# Nanobody design review: an HPt domain target

The target was a bacterial HPt domain-containing protein.

Target sequence: MKYSVVIDRDLEDLIPGFLQKRQEDINAIVTAADSKDSETIRVIGHTLKGIGGGYGFDRITELGAAIEQAGKQQEPVRARELAQELKQYLEVVEICYE

Starting nanobody, numbered sequentially along the chain: DVQLVESGGGLVQPGGSLRLSCAASGFTFGIITMGWFRQAPGKEREFIGAIEVAANSPFYAVSEKGRFTISRDNSKNTLYLQMNSLRPEDTAVYYCAAVALRPGGRTLSLYWGQGTLVTVSS

Predicted starting complex, target first:
């Protein structure tokens, strides 16, 4: 499946840092899952949902919501699986600038 | 009326420090990301870094070497750029930017301040 997102060209320079920040979020979710820190999972999921929705990364929004829910339900194994899905998405997403 | 107003620019000696401020007002639907850019004479505008407002979480250009720190005072809706170990190459107009929803729209727009001049010279 091909994922694409259209971003205002004026924002192009911030996008590499934005995506790198998402990799840090993935690592933090994995660490929190391994230590069963469900509150950290919830907070990161909530943030991802908001950032995804704001920028139009629909898949980040979906995964953020699911990660937030996994944190609320104290499901660290599920959170770890969702973090892997986010990692795979970031590896294939195509960003188009207008 | 949305508005971003930078302040704190001026003349500073090499090796010195300076803190820039950016006051934001008039953003009805809130700001998603605030950031700093700069433009040196004869060069393209360059991204410095930004902060994700909801998480209060900064991120920086890949080329940034750790001399600059971005922070935000949520209670004052003000973005800061702390610049240390300044060099003549840091001379530029520094711009605040905000990513927010357009009034009445469903799409994001980038809003710019008018800039503040920083000159690093002996």
């Amino acid at each position: 499946m091909k994922y694409s997102v259209v971003i205002d060209r004026d924002l192009e320079d911030l996008i590499p840092g934005f995506l790198q920040k998402r990799q840090e979020d993935i690592n933090a979710i994995v660490t929190a899952a391994d230590s069963k820190d469900s509150e950290t999972i919830r907070v990161i999921g909530h943030t991802l949902k908001g950032i995804g929705g704001g920028y139009g990364f629909d898949r980040i929004t979906e995964l953020g919501a699911a990660i937030e829910q996994a944190g609320k339900q104290q499901e660290p194994v599920r959170a770890r699986e969702l973090a892997q899905e986010l990692k795979q998405y970031l590896e294939v997403v195509e960003i188009c600038y207008e | 009326d949305v508005q971003l107003v930078e302040s704190g620019g001026g003349l500073v000696q090499p090796g010195g420090s300076l803190r820039l401020s950016c006051a934001a007002s008039g953003f009805t639907f809130g700001i998603i990301t605030m950031g700093w850019f700069r433009q040196a004479p004869g060069k393209e505008r360059e991204f410095i870094g930004a902060i994700e407002v909801a998480a209060n979480s900064p991120f920086y250009a890949v080329s940034e070497k750790g001399r600059f720190t971005i922070s935000r005072d949520n209670s004052k809706n003000t973005l800061y750029l702390q610049m240390n170990s300044l060099r003549p190459e840091d001379t530029a107009v520094y711009y605040c930017a905000a990513v927010a929803l357009r009034p009445g729209g469903r799409t994001l727009s980038l809003y710019w301040g008018q800039g503040t001049l920083v000159t690093v010279s002996s």

All structures here were predicted, and all binding outcomes were computed from them rather than measured.

## The CDRs around target Tyr55 and Lys21

Trial 1 made Ile32→Leu/Thr33→Val/Phe59→Ile in the starting nanobody, the initial running best. In CDR1, Ile32 had rested on target Gly54 and Tyr55, and Thr33 had hydrogen-bonded to that tyrosine; in CDR2, Phe59 had covered target Leu14, Gly17, Phe18 and Lys21. The variant ranked far lower. It could not be placed reliably on the target, and no single substitution could be blamed.

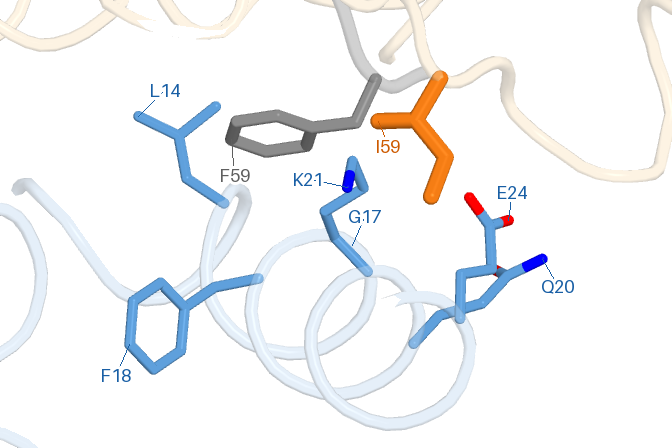
Phe59→Ile near target Leu14, Gly17, Phe18 and Lys21, with the old side chain gray, the new one orange and target residues blue. These views use one predicted model apiece and draw its polar contacts as dashes; the text follows the consensus of the predictions, so the two can differ.

Trial 2, Leu108→Val, shortened a CDR3 residue that lay against target Gly54 and Tyr55. The ranking hardly moved, and leucine stayed. Valine reached only Gly54, suggesting that contact with the tyrosine was dispensable here.

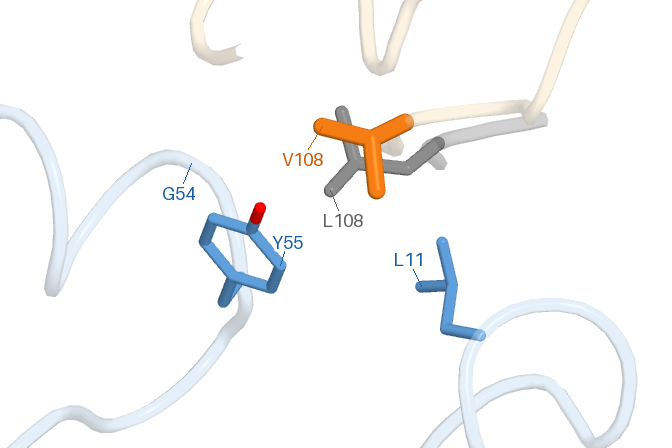
Leu108→Val beside target Leu11, Gly54 and Tyr55.

Trial 3, Thr33→Trp, replaced only the hydrogen-bond partner of target Tyr55. By the model, this variant was much less likely to bind. No dependable pose emerged; the bulky indole probably did not fit a space suited to a small hydroxyl-bearing residue.

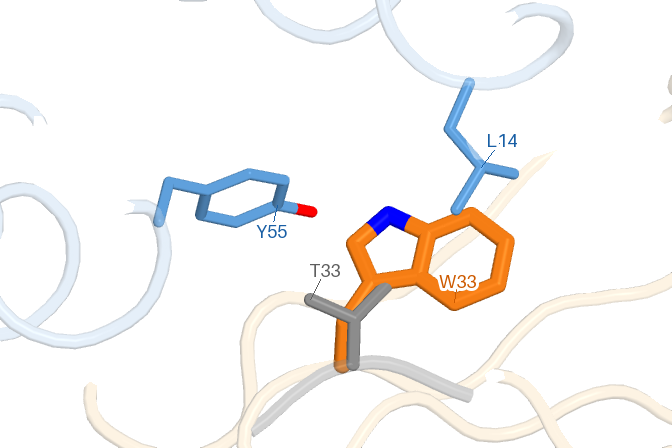
Thr33→Trp with target Leu14 and Tyr55.

Trial 4 combined Glu52→Lys/Ser57→Val/Leu110→Tyr. Glu52 had formed a salt bridge with target Arg22 and touched Ile51, Ser57 had hydrogen-bonded to target Lys21, and Leu110 had met target Asp10 and Leu11. The combination came out far behind in the prediction. Its placement was uncertain, though repulsion between the new lysine and target Arg22 was one plausible cause.

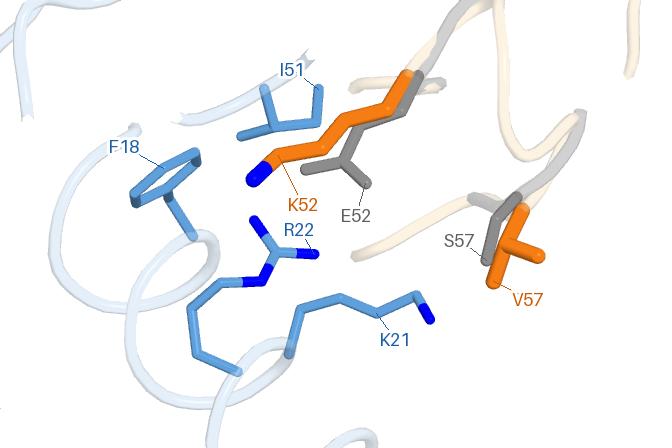
Glu52→Lys/Ser57→Val, laid onto the earlier design's pose, near target Lys21, Arg22 and Ile51.

Trial 5, Ser57→Lys/Phe59→Met/Leu110→Val, changed the serine bonded to target Lys21, the ring over target Gly17 and the leucine against target Asp10 and Leu11. It was expected to hurt badly. The model found no convincing arrangement; placing a positive charge beside Lys21 and losing the flat ring may both have contributed.

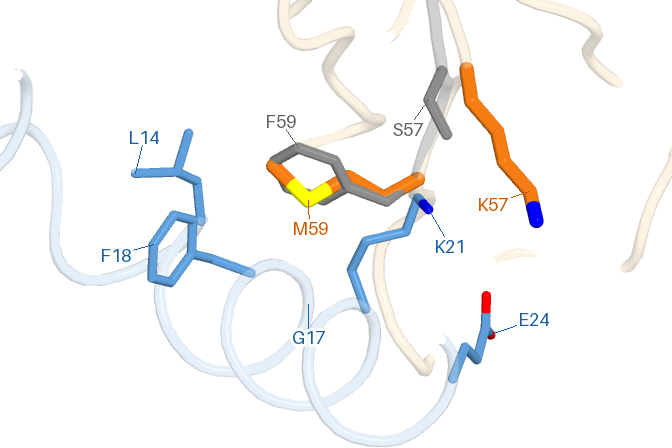
Ser57→Lys/Phe59→Met, overlaid on the earlier design's pose, with target Leu14, Gly17, Phe18 and Lys21.

Trial 6 made Ser57→Met alone, at the hydrogen bond to target Lys21. It ranked lower. Methionine only grazed the lysine, and binder Ile32 lost contact with target Tyr55. A small polar side chain seemed better matched to the lysine's charged tip.

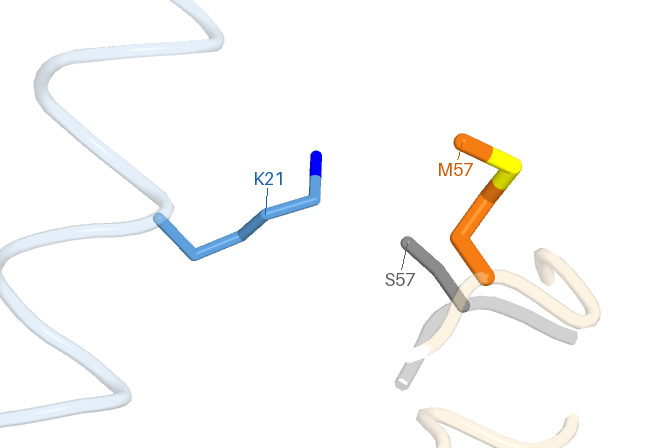
Ser57→Met next to target Lys21.

Trial 7 introduced Thr33→Met/Ala55→Gln/Val99→Ile. Thr33 had bonded to target Tyr55, binder Ala55 had brushed target Thr47, and Val99 had rested on target Leu11. The variant came out behind in the prediction. Met33 lay against target Leu14 and Tyr55 without the hydrogen bond, Gln55 hydrogen-bonded to target Asp25 and touched Thr47, and Ile99 still met target Leu11. Losing threonine may have outweighed the added contacts.

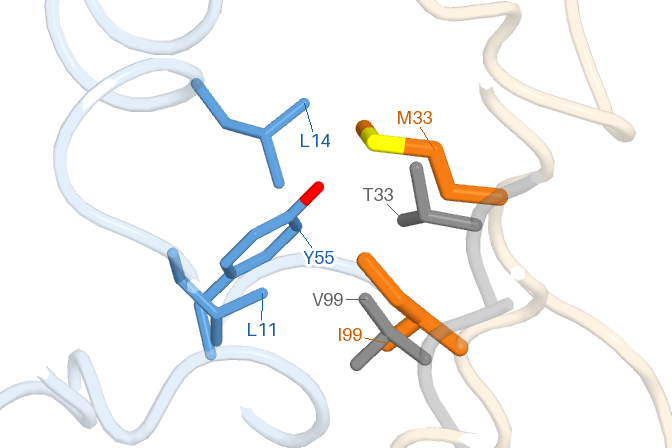
Thr33→Met/Val99→Ile among target Leu11, Leu14 and Tyr55.

Trial 8, Ile32→Leu/Thr33→Val/Glu52→Asp, altered the CDR1 pair at target Gly54 and Tyr55 along with the salt bridge to target Arg22. It ranked far lower, with no trustworthy pose. Valine lacks threonine's hydroxyl and aspartate has less reach than glutamate, so even these conservative substitutions could have broken polar contacts.

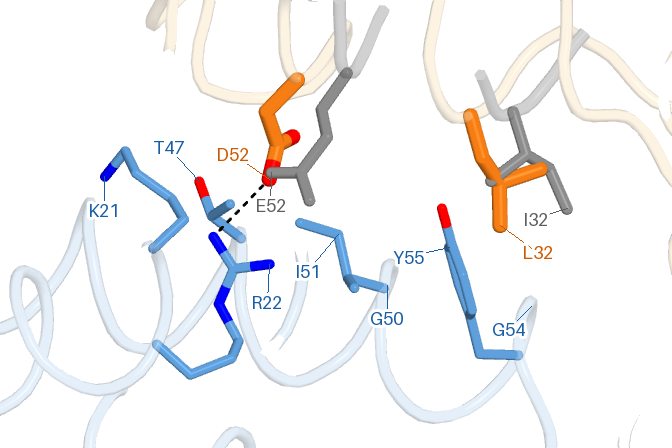
Ile32→Leu/Glu52→Asp with target Arg22, Ile51, Gly54 and Tyr55.

## The helix end at target Gly54 and Tyr55

Trial 9 tested Ile32→Met, where isoleucine had contacted target Gly54 and Tyr55. It came out about level in the prediction and was not carried forward. Methionine kept the same partners, suggesting that a flexible hydrophobic chain could serve equally well.

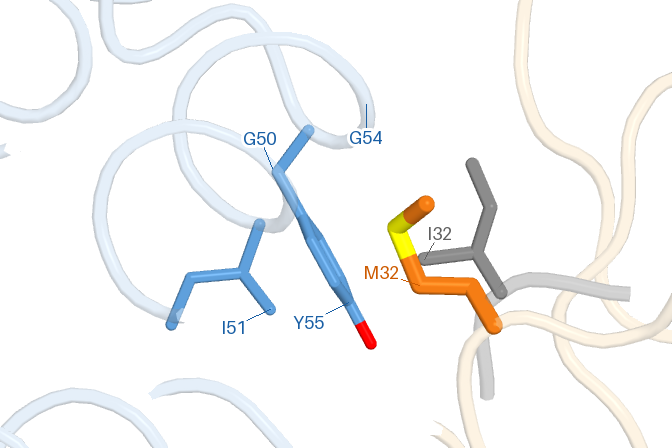
Ile32→Met near target Gly50, Ile51, Gly54 and Tyr55.

Trial 10, Ile32→Arg/Thr33→Phe/Leu108→Phe, enlarged residues that all contacted target Tyr55. The model judged it much less likely to bind and could not settle on a placement. Crowding was a reasonable explanation, consistent with tryptophan at position 33.

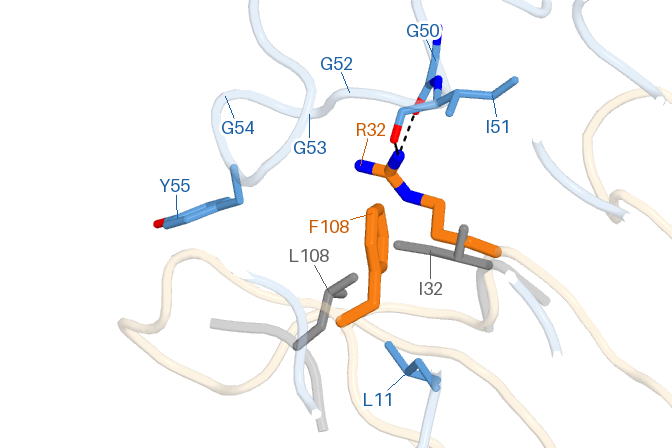
Ile32→Arg/Leu108→Phe around target Leu11, Ile51, Gly54 and Tyr55.

Trial 11 made Thr33→Val/Glu52→Arg/Leu108→Tyr, replacing partners of target Tyr55, Arg22 and Gly54, respectively. It fell far behind in the prediction. Without a reliable pose the cause stayed open, although arginine facing target Arg22 would turn attraction into repulsion.

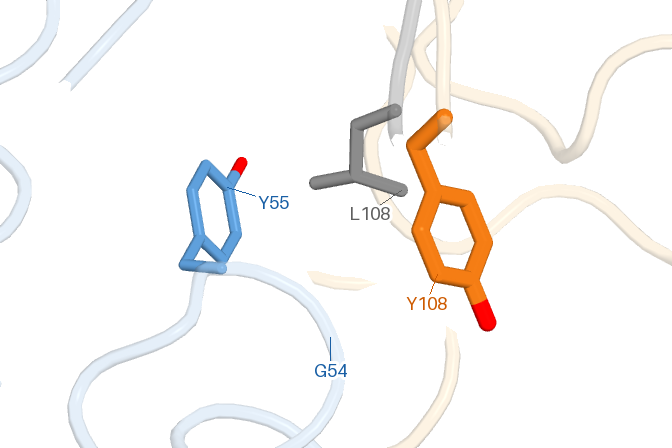
Leu108→Tyr, laid onto the earlier design's pose, beside target Gly54 and Tyr55.

## CDR2 and CDR3 near target Thr47 and Leu11

Trial 12 combined Ala50→Phe/Ala55→His/Val99→Glu. The alanines had made glancing contact with target Leu14 and Thr47, respectively, and Val99 had touched target Leu11. It ranked about the same, so the start remained the running best. In a shifted pose, Phe50 covered target Leu14, Gly17 and Lys21, His55 met target Lys21, and Glu99 touched target Leu14 and hydrogen-bonded to target Tyr55. Binder Thr33 lost its own bond to that tyrosine, so gains and losses may have cancelled.

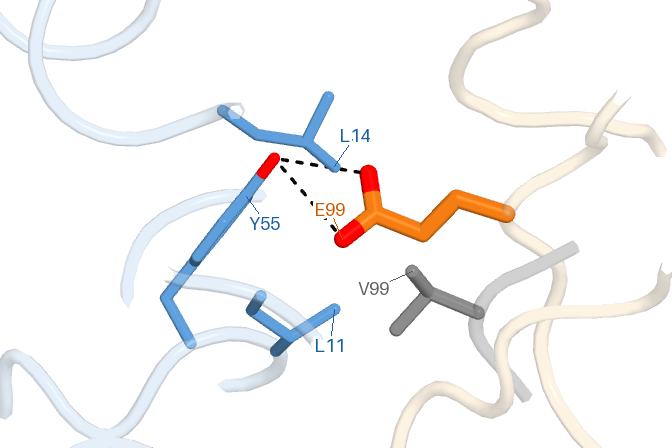
Val99→Glu with target Leu11, Leu14 and Tyr55.

Trial 13 introduced Ala55→Tyr/Leu108→Ser/Leu110→His. Ala55 had skimmed target Thr47, Leu108 had lain on target Gly54 and Tyr55, and Leu110 on target Asp10 and Leu11. The variant ranked higher and became the running best.

The pose shifted, with binder Tyr55 resting against target Thr47 and Asp25 and hydrogen-bonding to the latter. His110 contacted target Asp8, Asp10 and Leu11, with a hydrogen bond to Asp10, while Ser108 only brushed its old partners. Binder Glu52 traded target Ile51 for Lys21, and binder Phe59 left target Phe18. The new bonds to aspartates plausibly drove the gain, though no substitution was isolated.

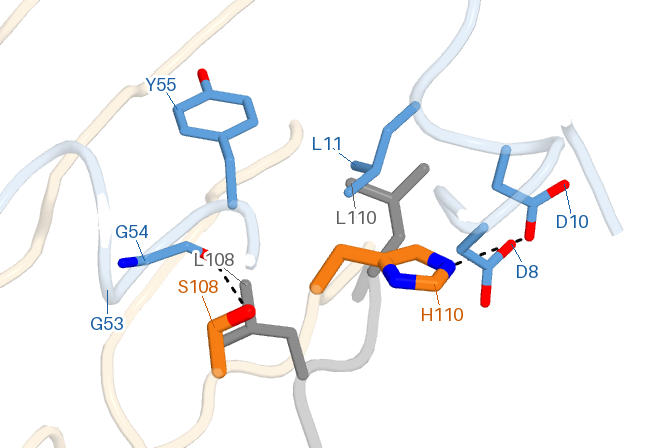
Leu108→Ser/Leu110→His near target Asp8, Asp10, Leu11, Gly54 and Tyr55.

## The target backbone from Gly50 to Asp58

Trial 14 applied Thr107→Arg/Ser108→Ala/His110→Leu to that design. Thr107 had lacked a consistent partner, Ser108 had grazed target Gly54 and Tyr55, and His110 had bonded to target Asp10. It came out ahead in the prediction, and all three substitutions were carried forward.

Arg107 formed a salt bridge with target Asp58, hydrogen-bonded to the backbone of target Gly53 and lay over Gly56. Ala108 sat against target Gly54, their backbones hydrogen-bonded, while the restored Leu110 touched target Asp10 without a hydrogen bond. Glycines leave the main chain accessible, which probably let CDR3 gain more here than it lost with histidine.

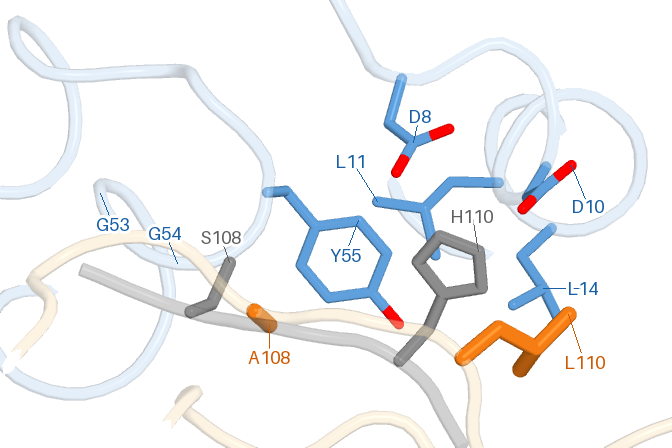
Ser108→Ala/His110→Leu beside target Asp10, Leu11, Gly54 and Tyr55.

Trial 15 made Gly30→Arg at a CDR1 position with no persistent target contact. This was expected to help, and the variant became the running best. Arg30 hydrogen-bonded to the backbone of target Gly50. As the only substitution it earned the credit, probably because its long side chain brought a donor within reach of a carbonyl.

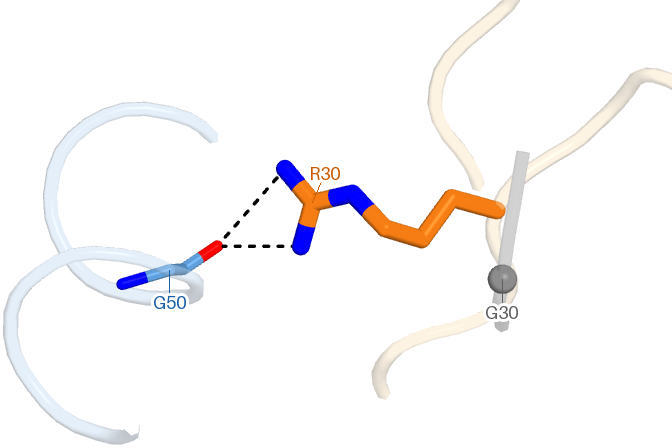
Gly30→Arg with target Gly50.

## CDR2 along target Lys21, Arg22 and Asp25

Trial 16 tested Glu52→Phe/Tyr55→Phe/Leu110→Phe. Glu52 had paired with target Arg22 and touched Lys21, binder Tyr55 had bonded to target Asp25, and Leu110 had contacted target Asp10 and Leu11. The variant ranked far lower.

Phe52 spread across target Gly17, Phe18, Lys21, Ile51 and Tyr55 but made no salt bridge. Phe55 stayed against target Asp25 and Thr47 without a hydrogen bond, and Phe110 met only target Asp10. Binder Arg30 also lost its backbone bond. Added hydrophobic contact apparently could not replace the polar pairings.

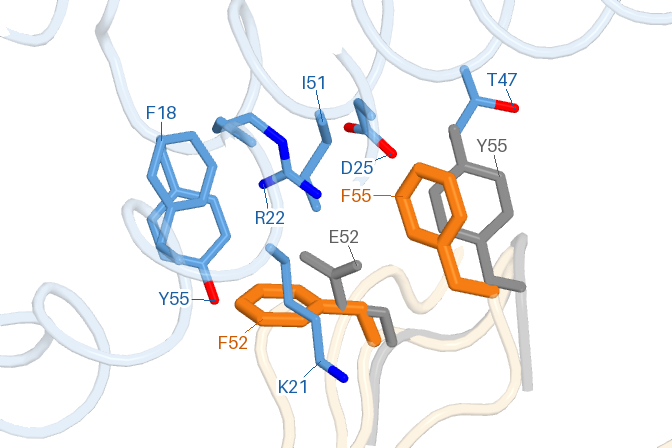
Glu52→Phe/Tyr55→Phe among target Lys21, Arg22, Asp25, Thr47 and Ile51.

Trial 17 made Tyr55→Leu/Phe59→Gly/Arg107→Met. Binder Tyr55 had engaged target Asp25 and Thr47, Phe59 had covered target Leu14, Gly17 and Lys21, and Arg107 had held target Gly53, Gly56 and Asp58. By the model, the variant was far less likely to bind.

Leu55 retained only target Thr47, Gly59 made no lasting contact, and Met107 merely skimmed target Val6 and the stretch from Gly53 to Gly56. Hydrogen bonds from binder Arg30 and Pro58 also disappeared. The drop probably reflected several losses together.

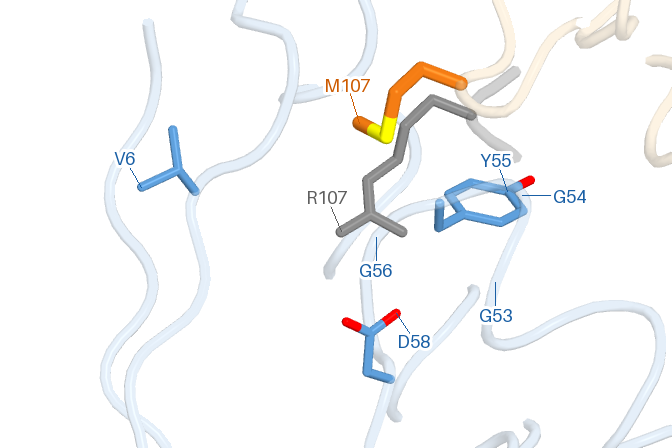
Arg107→Met near target Val6, Gly53, Gly56 and Asp58.

## The whole interface

The best design overall came from trial 15 and ranked far higher than the start. It carried Gly30→Arg/Ala55→Tyr/Thr107→Arg/Leu108→Ala, and its interface was predicted with confidence.

Its sequence: DVQLVESGGGLVQPGGSLRLSCAASGFTFRIITMGWFRQAPGKEREFIGAIEVAYNSPFYAVSEKGRFTISRDNSKNTLYLQMNSLRPEDTAVYYCAAVALRPGGRRASLYWGQGTLVTVSS

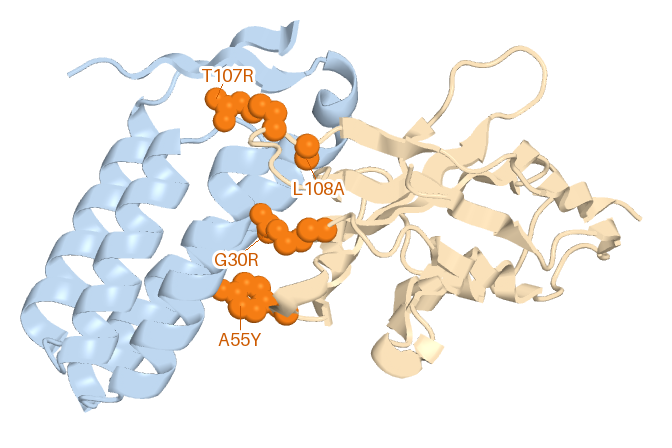
The whole final complex, with the target pale blue, the binder pale orange and side chains that differ from the start as orange spheres.

At the center, the predictions favored keeping small, polar Thr33 against target Tyr55, acidic Glu52 against target Arg22, and Ser57 against target Lys21. Hydrophobic support came from binder Ile32, Phe59, Val99 and Leu110, with framework Phe37 and Phe47 against target Asp13. Position 32 tolerated methionine, and position 108 did not need a large side chain.

Around that center, the predictions favored hydrogen-bond donors with reach: tyrosine at 55 for target Asp25, arginine at 107 for target Asp58 and the Gly53 backbone, and arginine at 30 for the target Gly50 backbone. Of these, only Arg30 was tested alone.

The model disfavored bulk at 33 and methionine at 57. On the less direct evidence of combined substitutions, it also disfavored replacing Glu52, removing the ring at 59, putting positive charge at 52 or 57, and exchanging the donors at 55 and 107 for purely hydrophobic side chains.